Fitting a nanobody to the helix and strand surface of Lsm3

Recognising a surface that mixes hydrocarbon with charge is a problem of replacing water: apolar groups need a close fit, while polar groups need new partners when they are buried. The U6 snRNA-associated Sm-like protein Lsm3 of Anaeramoeba flamelloides presents such a site, where a leucine-bearing helix lies beside an isoleucine-rich strand, with acidic residues nearby. All structures and binding effects described here are computed estimates that await experimental confirmation.

Target sequence: MTFNQPLDLVGLCLGEEVLVKLRGNREVQGILTSYDEHTNLLITKAKETAISVTVDPNTNEEIEERTTRSIPSLFVRGDLVIIIAPPKVKQM

Starting nanobody sequence: QVQLQESGGGLVQAGGSLRLSCAASGTFDSNSPMGWYRQAPGKEREFVATISSGGRTKYADSVKGRFTISRDNAKNTVYLQMNSLKPEDTAVYYCAVIPGIDIARNRLYQYWGQGTQVTVSS

Predicted complex (target, then binder):
């Protein structure tokens, strides 16, 4: 079992860019500037992406829409945090 | 998609040293922390050490002062220098890439290598 280490490993991300998956179909990418024992996060240079799903009434297909906004400093409540990860690296 | 190959294990006398290496290949997030875990017979796999892409380290208490983790980001390779080895360090050592921390489930997302055996004789 390795779950007693997750909070300690969040500290490895301090000062680094992270992707944070939040409840409510939202993601935040930015610099992990601080965190506490409850995984409350301060993300600077944050880019928040909200994902909404609508159903096309004619085809019954799900349509995924993404909206993004930039926030210089964002406080994230720990109870909203699902995953903390490095941002994805895209090869061009 | 990620492939991890450990090397450097073997048999060593107590008090001795070994250096483990692990090369990562394939598609993975190069910003991911890398690390080492170990599993002794009949026990669960346990954390040994991790290092972020920026060089921040974390060690299990049982190995602090004896083990040193380092990485070469250009080669996607992580190293574990193991000094002052004890019989209790005997285990299969696994290289890991840690692309995510699952806070909600209190777990780590991890990719593992196949492991390299370290045996420390008394």
């Amino acid at each position: 079992m390795t779950f007693n280490q997750p909070l300690d490993l969040v500290g490895l991300c301090l000062g680094e860019e992270v992707l944070v998956k939040l409840r409510g179909n939202r993601e935040v990418q930015g610099i992990l500037t601080s965190y506490d024992e409850h995984t409350n996060l301060l993300i600077t240079k944050a880019k928040e992406t909200a994902i909404s799903v609508t159903v096309d009434p004619n085809t019954n297909e799900e349509i995924e829409e993404r909206t993004t906004r930039s926030i210089p400093s964002l406080f994230v409540r720990g109870d909203l945090v699902i995953i903390i990860a490095p941002p994805k690296v895209k090869q061009m | 998609q990620v492939q991890l190959q450990e090397s450097g294990g073997g048999l060593v006398q107590a008090g001795g040293s070994l250096r483990l290496s692990c090369a990562a290949s394939g598609t993975f997030d190069s910003n991911s922390p890398m690390g080492w875990y170990r599993q002794a017979p009949g026990k669960e796999r346990e954390f040994v050490a991790t290092i972020s892409s920026g060089g921040r380290t974390k060690y299990a208490d049982s190995v602090k002062g004896r083990f040193t983790i380092s990485r070469d980001n250009a080669k996607n390779t992580v190293y574990l220098q193991m000094n002052s080895l004890k019989p209790e360090d005997t285990a299969v050592y696994y290289c890991a890439v840690i692309p995510g921390i699952d806070i909600a489930r209190n777990r780590l997302y991890q990719y593992w290598g196949q492991g390299t055996q370290v045996t420390v004789s008394s």

Numbering runs sequentially along each chain and follows no antibody scheme. Of the nanobody's binding loops, CDR2 initially meets target Asp8, Leu12 and Glu16, while CDR3 reaches from the helix to the strand carrying Ile82 and Ile84. Each trial mutates the best design so far, called the template, and is compared with it.

Following Asn31Val in CDR1 and Leu108Gln in CDR3, the target is predicted to be bound worse than by the template. Asn31 only grazes the target's C-terminal loop, whereas Leu108 rests on target Pro6 and Leu9. A polar amide may suit that apolar patch poorly, but the variant has no reliable pose, and the mutations cannot be judged separately.

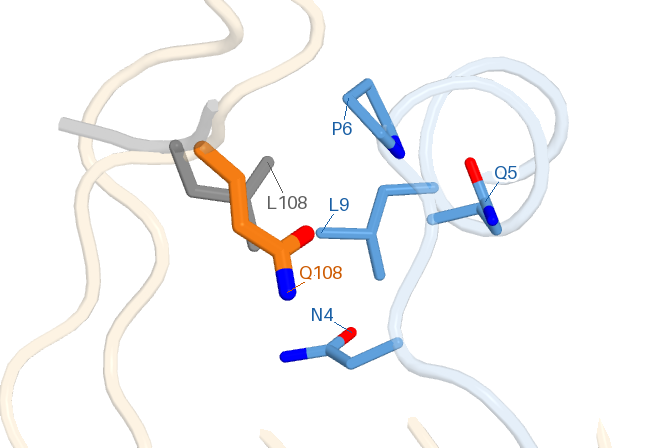
Leu108Gln is shown near target Pro6 and Leu9, with the old side chain gray, the new one orange and target residues blue. Here and below, any dashes link polar atoms that lie close in one sampled model; the text follows the consensus of the predictions, so the two can differ.

The next trial makes Ser52Asn in CDR2 and Gly100Ser in CDR3, and modelled binding drops. Ser52 lies against target Leu12 and hydrogen-bonds to Glu16, while Gly100 brushes target Ile84 and Ala85. Both replacements add bulk, so crowding is possible, although their placement is uncertain.

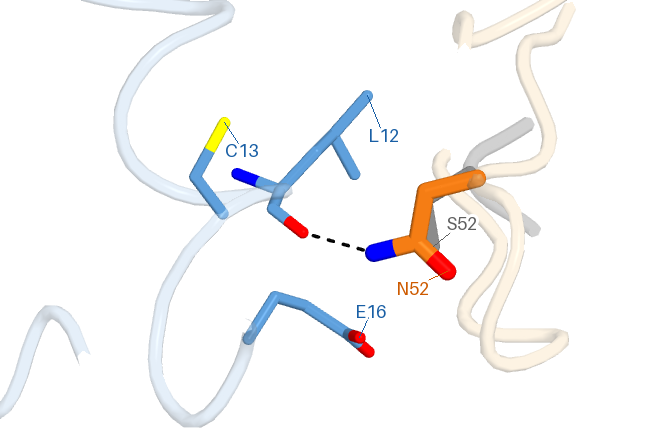
Ser52Asn is shown with target Leu12, Cys13 and Glu16.

For the CDR2 variant Thr50Ser with Arg56Lys, predicted affinity declines sharply. Thr50 lightly touches target Leu9 and Leu12, and Arg56 leans on that same Leu12. These conservative mutations remove a methyl group and exchange guanidinium for an amine. Without a dependable pose, the size of the loss goes unexplained.

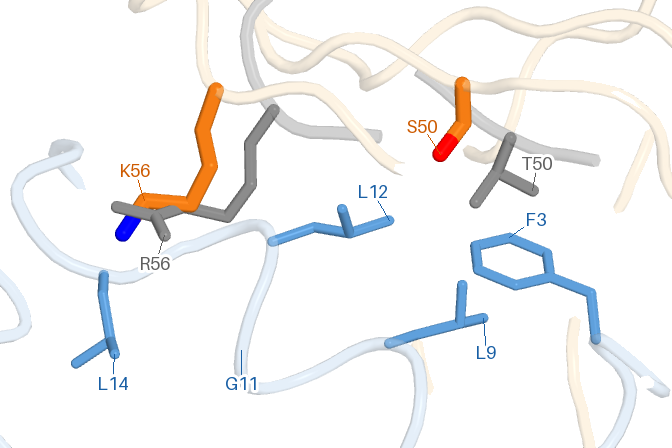
Arg56Lys and Thr50Ser are shown with target Leu9, Leu12 and Leu14.

The binder with Ser30Pro in CDR1 and Arg107Tyr in CDR3 is predicted to underperform the template. The original residues barely reach target Val89 and Pro6, respectively, and the variant cannot be placed confidently. Contacts offer little explanation, though proline could restrict the loop's shape.

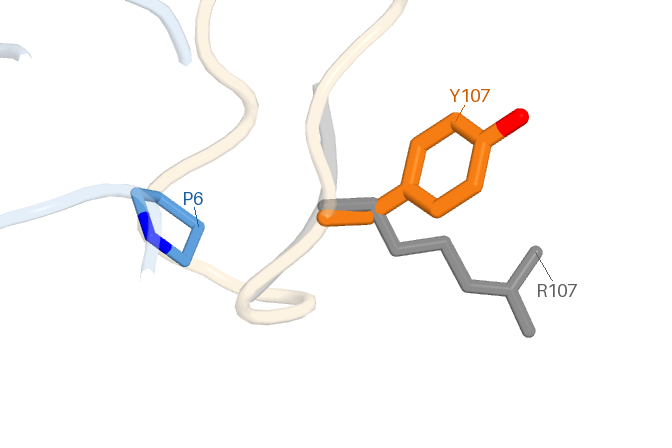
Arg107Tyr is shown beside target Pro6.

Following Arg56Lys in CDR2 and Asn106Arg in CDR3, the target is expected to be bound less well. In the template, Arg56 contacts target Leu12 and Asn106 contacts target Pro6; the new contacts are uncertain. Lys56 now appears in two losses, which casts suspicion on it without isolating its effect.

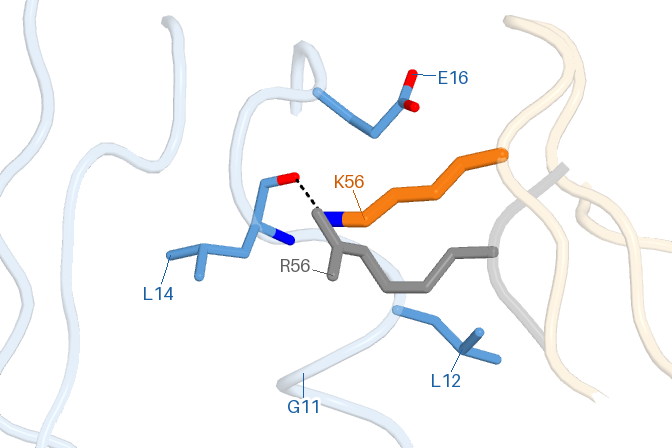
Arg56Lys is shown with target Leu12, Leu14 and Glu16.

With Ser52Tyr tried alone, binding drops in the model, and no trustworthy pose emerges. A large ring replaces the small CDR2 side chain that sits against target Leu12 and bonds to Glu16. Together with the earlier asparagine variant, this suggests limited room at the position.

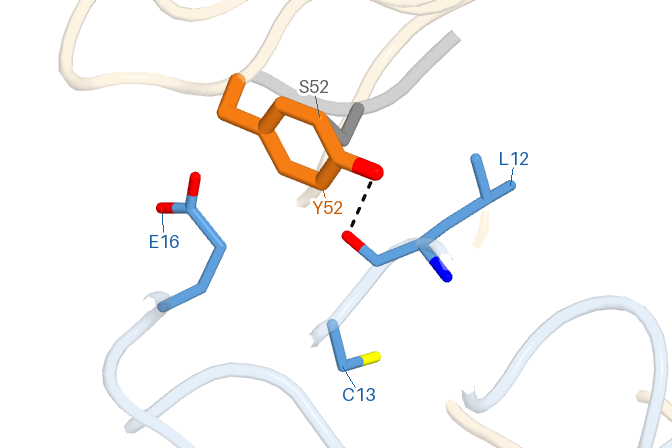
Ser52Tyr is shown with target Leu12, Cys13 and Glu16.

For the Lys58Leu variant, predicted affinity improves, and it replaces the starting design as the template. Both side chains at this CDR2 position lie against target Asp8, so a positive charge is apparently unnecessary there. Leucine may be cheaper to bury beside the helix. CDR1 also gains contacts, Asp29 with target Lys88 and Asn31 with target Pro86.

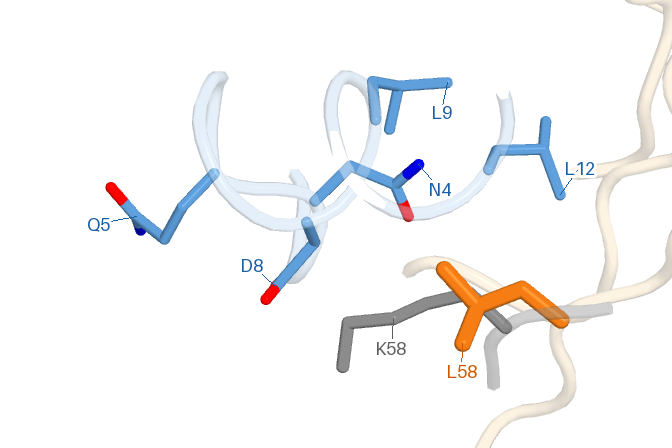
Lys58Leu is shown with target Asp8, Leu9 and Leu12.

The binder with Gly54Asn in CDR2 and Leu108His in CDR3 falls far short of the template in predicted binding. Gly54 skims target Glu16, while Leu108 covers target Pro6 and Leu9. The new arrangement is unresolved. A more polar residue at 108 again accompanies a loss, although giving up glycine's flexibility could also contribute.

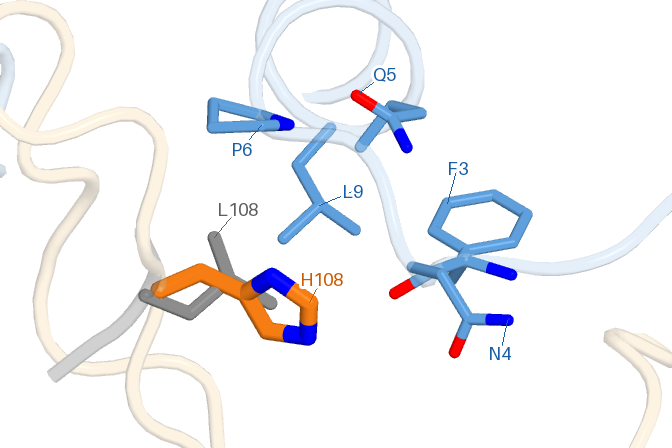
Leu108His is shown with target Asn4, Pro6 and Leu9.

Following Asp29Ser in CDR1 and Gly100Ala in CDR3, the target is predicted to be bound better, and both mutations are kept. Asp29 touches target Lys88 and hydrogen-bonds to the Val89 backbone; serine bonds instead to the backbone of target Pro87. Ala100 adds target Ile83 to glycine's faint contacts with Ile84 and Ala85, while binder Tyr109 loses its packing on Ile83. Either the relocated bond or a stiffer CDR3 could underlie the gain.

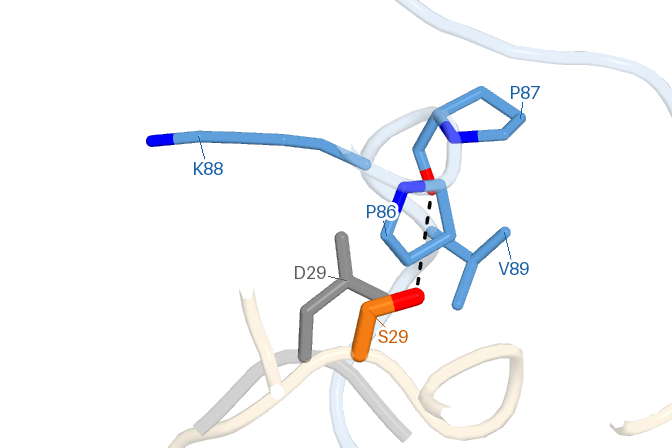
Asp29Ser is shown with target Pro87, Lys88 and Val89.

Leu108Gly is tried next, and modelled binding drops steeply. Packing on target Pro6 and Leu9 gives way to glancing contact with Thr2, Asn4 and Leu9. Elsewhere, binder Trp112 replaces Phe47 against target Phe3, binder Ile98 reaches target Leu9, and Arg56 bonds to the target's Leu14 backbone, but these shifts do not compensate. This single mutation implicates the CDR3 leucine directly, probably as hydrophobic cover for the helix.

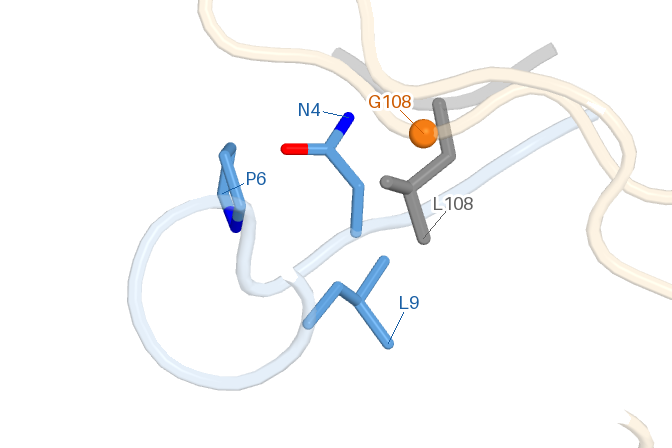
Leu108Gly is shown with target Asn4, Pro6 and Leu9.

For the CDR1 variant Asn31Arg with Pro33Leu, computed affinity improves, and the pair enters the template. Arginine keeps asparagine's contact with target Pro86. Pro33 has no consistent partner, but leucine reaches target Leu9 and Leu12. Binder Thr50 also settles on Leu9 and Arg56 bonds to the target's Leu14 backbone, while binder Tyr37 leaves target Asn4. Added hydrophobic burial is a plausible cause, though neither mutation is tested alone.

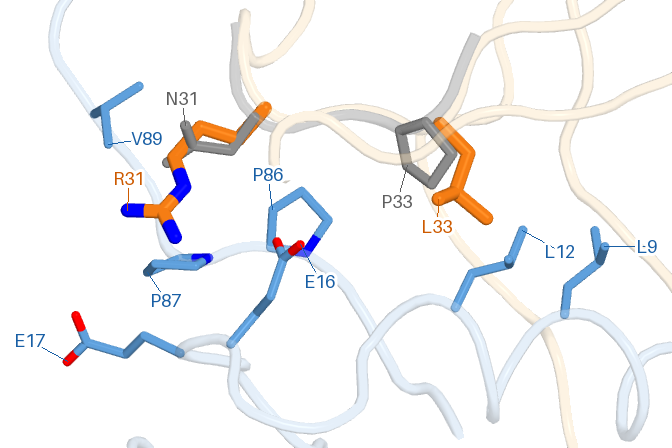
Asn31Arg and Pro33Leu are shown with target Leu9, Leu12 and Pro86.

The binder with Ser29Leu in CDR1 and Ile101Glu in CDR3 is predicted to underperform the template by a wide margin. Ser29 now only brushes the target's C-terminal loop, whereas Ile101 nestles among target Pro6, Leu9 and Val10 and pairs its backbone with Ile84. Burying a carboxylate there would probably be costly, but the paired mutations and an unreliable pose leave this an inference.

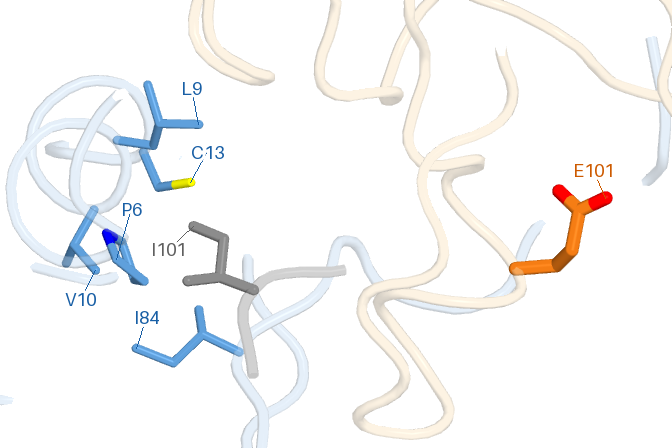
Ile101Glu, laid onto the earlier design's pose, is shown with target Pro6, Leu9, Val10 and Ile84.

Following Pro99Ser and Ile103Arg in CDR3, the target is expected to be bound worse. Position 99 stays in marginal contact with target Ala85 and Pro86. Arg103 retains packing on target Thr39 and Val81 and the backbone bond to Ile82, and adds a hydrogen bond to Thr39, but loses Ile84. Binder Ser29 takes over from Arg31 on target Pro86. The new polar bond may not repay the lost apolar contact, or removing proline may loosen the loop.

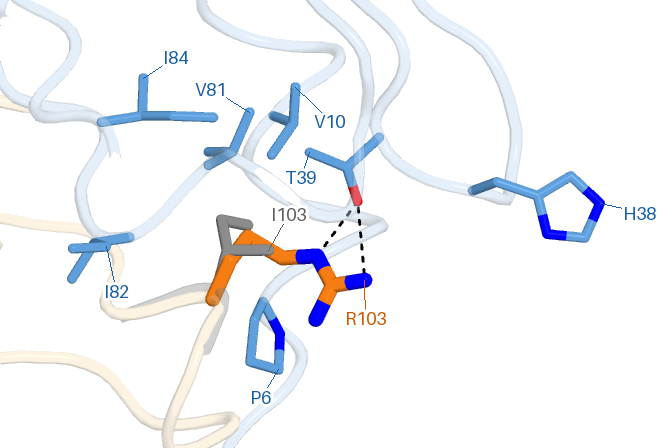
Ile103Arg is shown with target Thr39, Val81, Ile82 and Ile84.

A trial of Gly54Lys and Leu58Trp in CDR2 lowers binding, according to the model. Lysine lies against target Glu16, which glycine scarcely reaches. Tryptophan keeps leucine's contact with target Leu12 but trades Asp8 for Phe3, and binder Arg56 loses its bond to the target's Leu14 backbone. The added bulk may unsettle the loop despite the complementary charge.

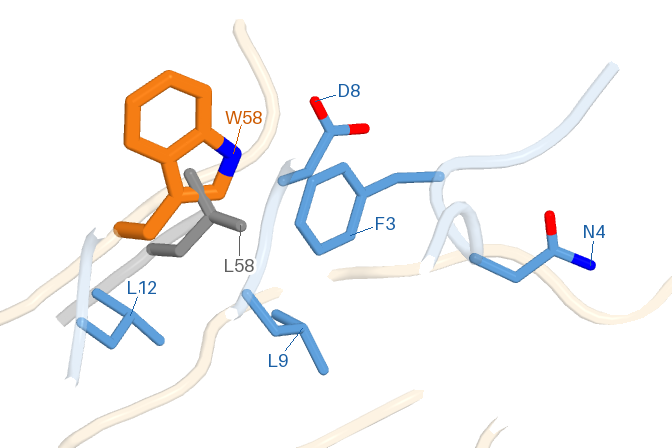
Leu58Trp is shown with target Phe3, Asp8 and Leu12.

For the CDR3 variant Ile101Leu with Ile103Val, predicted affinity improves, and both are carried forward. Leu101 keeps target Pro6, Leu9 and Val10 and adds packing on Ile84, while Val103 preserves contact with target Thr39, Val81 and Ile84. The backbone pairing survives. Binder Asn106 moves from target Pro6 to Gln5, Ser29 gains target Pro86 and Leu108 gains target Asn4, while Thr50 and Leu58 release target Leu9 and Asp8, respectively. The pair appears to refine the fit while conserving its aliphatic chemistry.

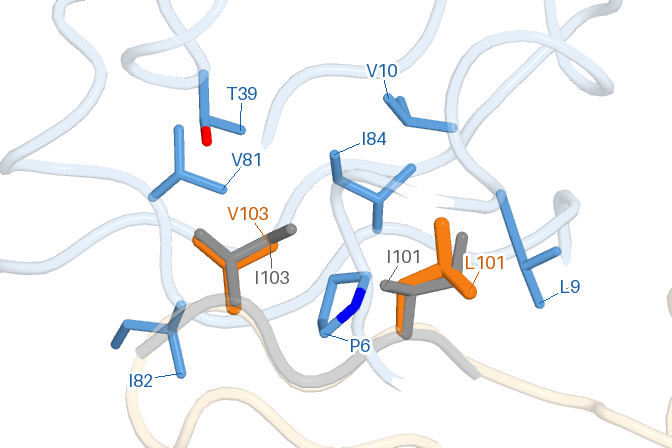
Ile101Leu and Ile103Val are shown with target Pro6, Leu9, Val10, Thr39, Val81 and Ile84.

The binder with Arg56Trp in CDR2 and Ala104Trp in CDR3 underperforms the template in computed binding. Arg56 lies along target Leu12 and Leu14 and bonds to the Leu14 backbone, whereas tryptophan merely grazes this region. Binder Ser52 also loses its bond to the target's Leu12 backbone. Trp104 keeps alanine's packing and backbone bond with target Ile82 and adds Arg23, so the losses around CDR2 seem the likelier cause.

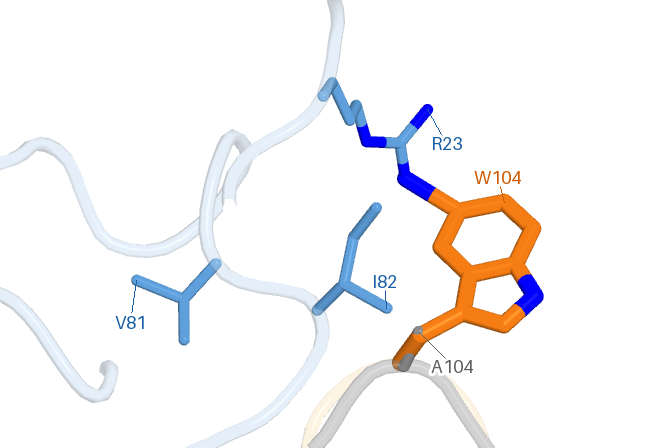
Ala104Trp is shown with target Arg23, Val81 and Ile82.

The best design overall carries Asp29Ser, Asn31Arg, Pro33Leu, Lys58Leu, Gly100Ala, Ile101Leu and Ile103Val. It is predicted to bind far better than the starting nanobody, with a confidently modelled interface.

Final sequence: QVQLQESGGGLVQAGGSLRLSCAASGTFSSRSLMGWYRQAPGKEREFVATISSGGRTLYADSVKGRFTISRDNAKNTVYLQMNSLKPEDTAVYYCAVIPALDVARNRLYQYWGQGTQVTVSS

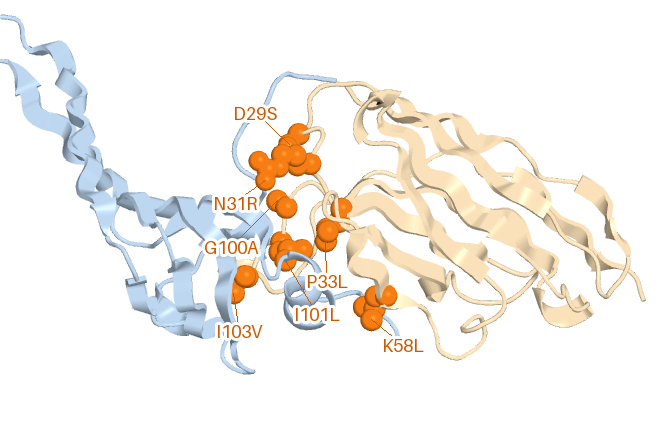
The final complex is shown with the target pale blue, the binder pale orange and side chains that differ from the start as orange spheres.

The predictions favor a binder whose CDR3 pairs with the backbone of target Ile82 and Ile84 through positions 101, 103 and 104. Aliphatic side chains suit this core, with Leu101 and Val103 against the helix and strand, and Leu108 covering target Pro6 and Leu9. Binder Leu33 and Leu58 extend the apolar cover to target Leu12, while framework Tyr37 and Phe47 engage target Phe3.

Around that core, the models prefer a small Ser52 and a long Arg56, both bonding to the target backbone, with Gly54 beside target Glu16 and with Ser29 and Arg31 against target Pro86. They argue most directly against removing the side chain at 108 or placing a large ring at 52. Paired mutations also suggest avoiding charge at 101 and 103, polar residues at 108, and added bulk at 54, 56 and 58.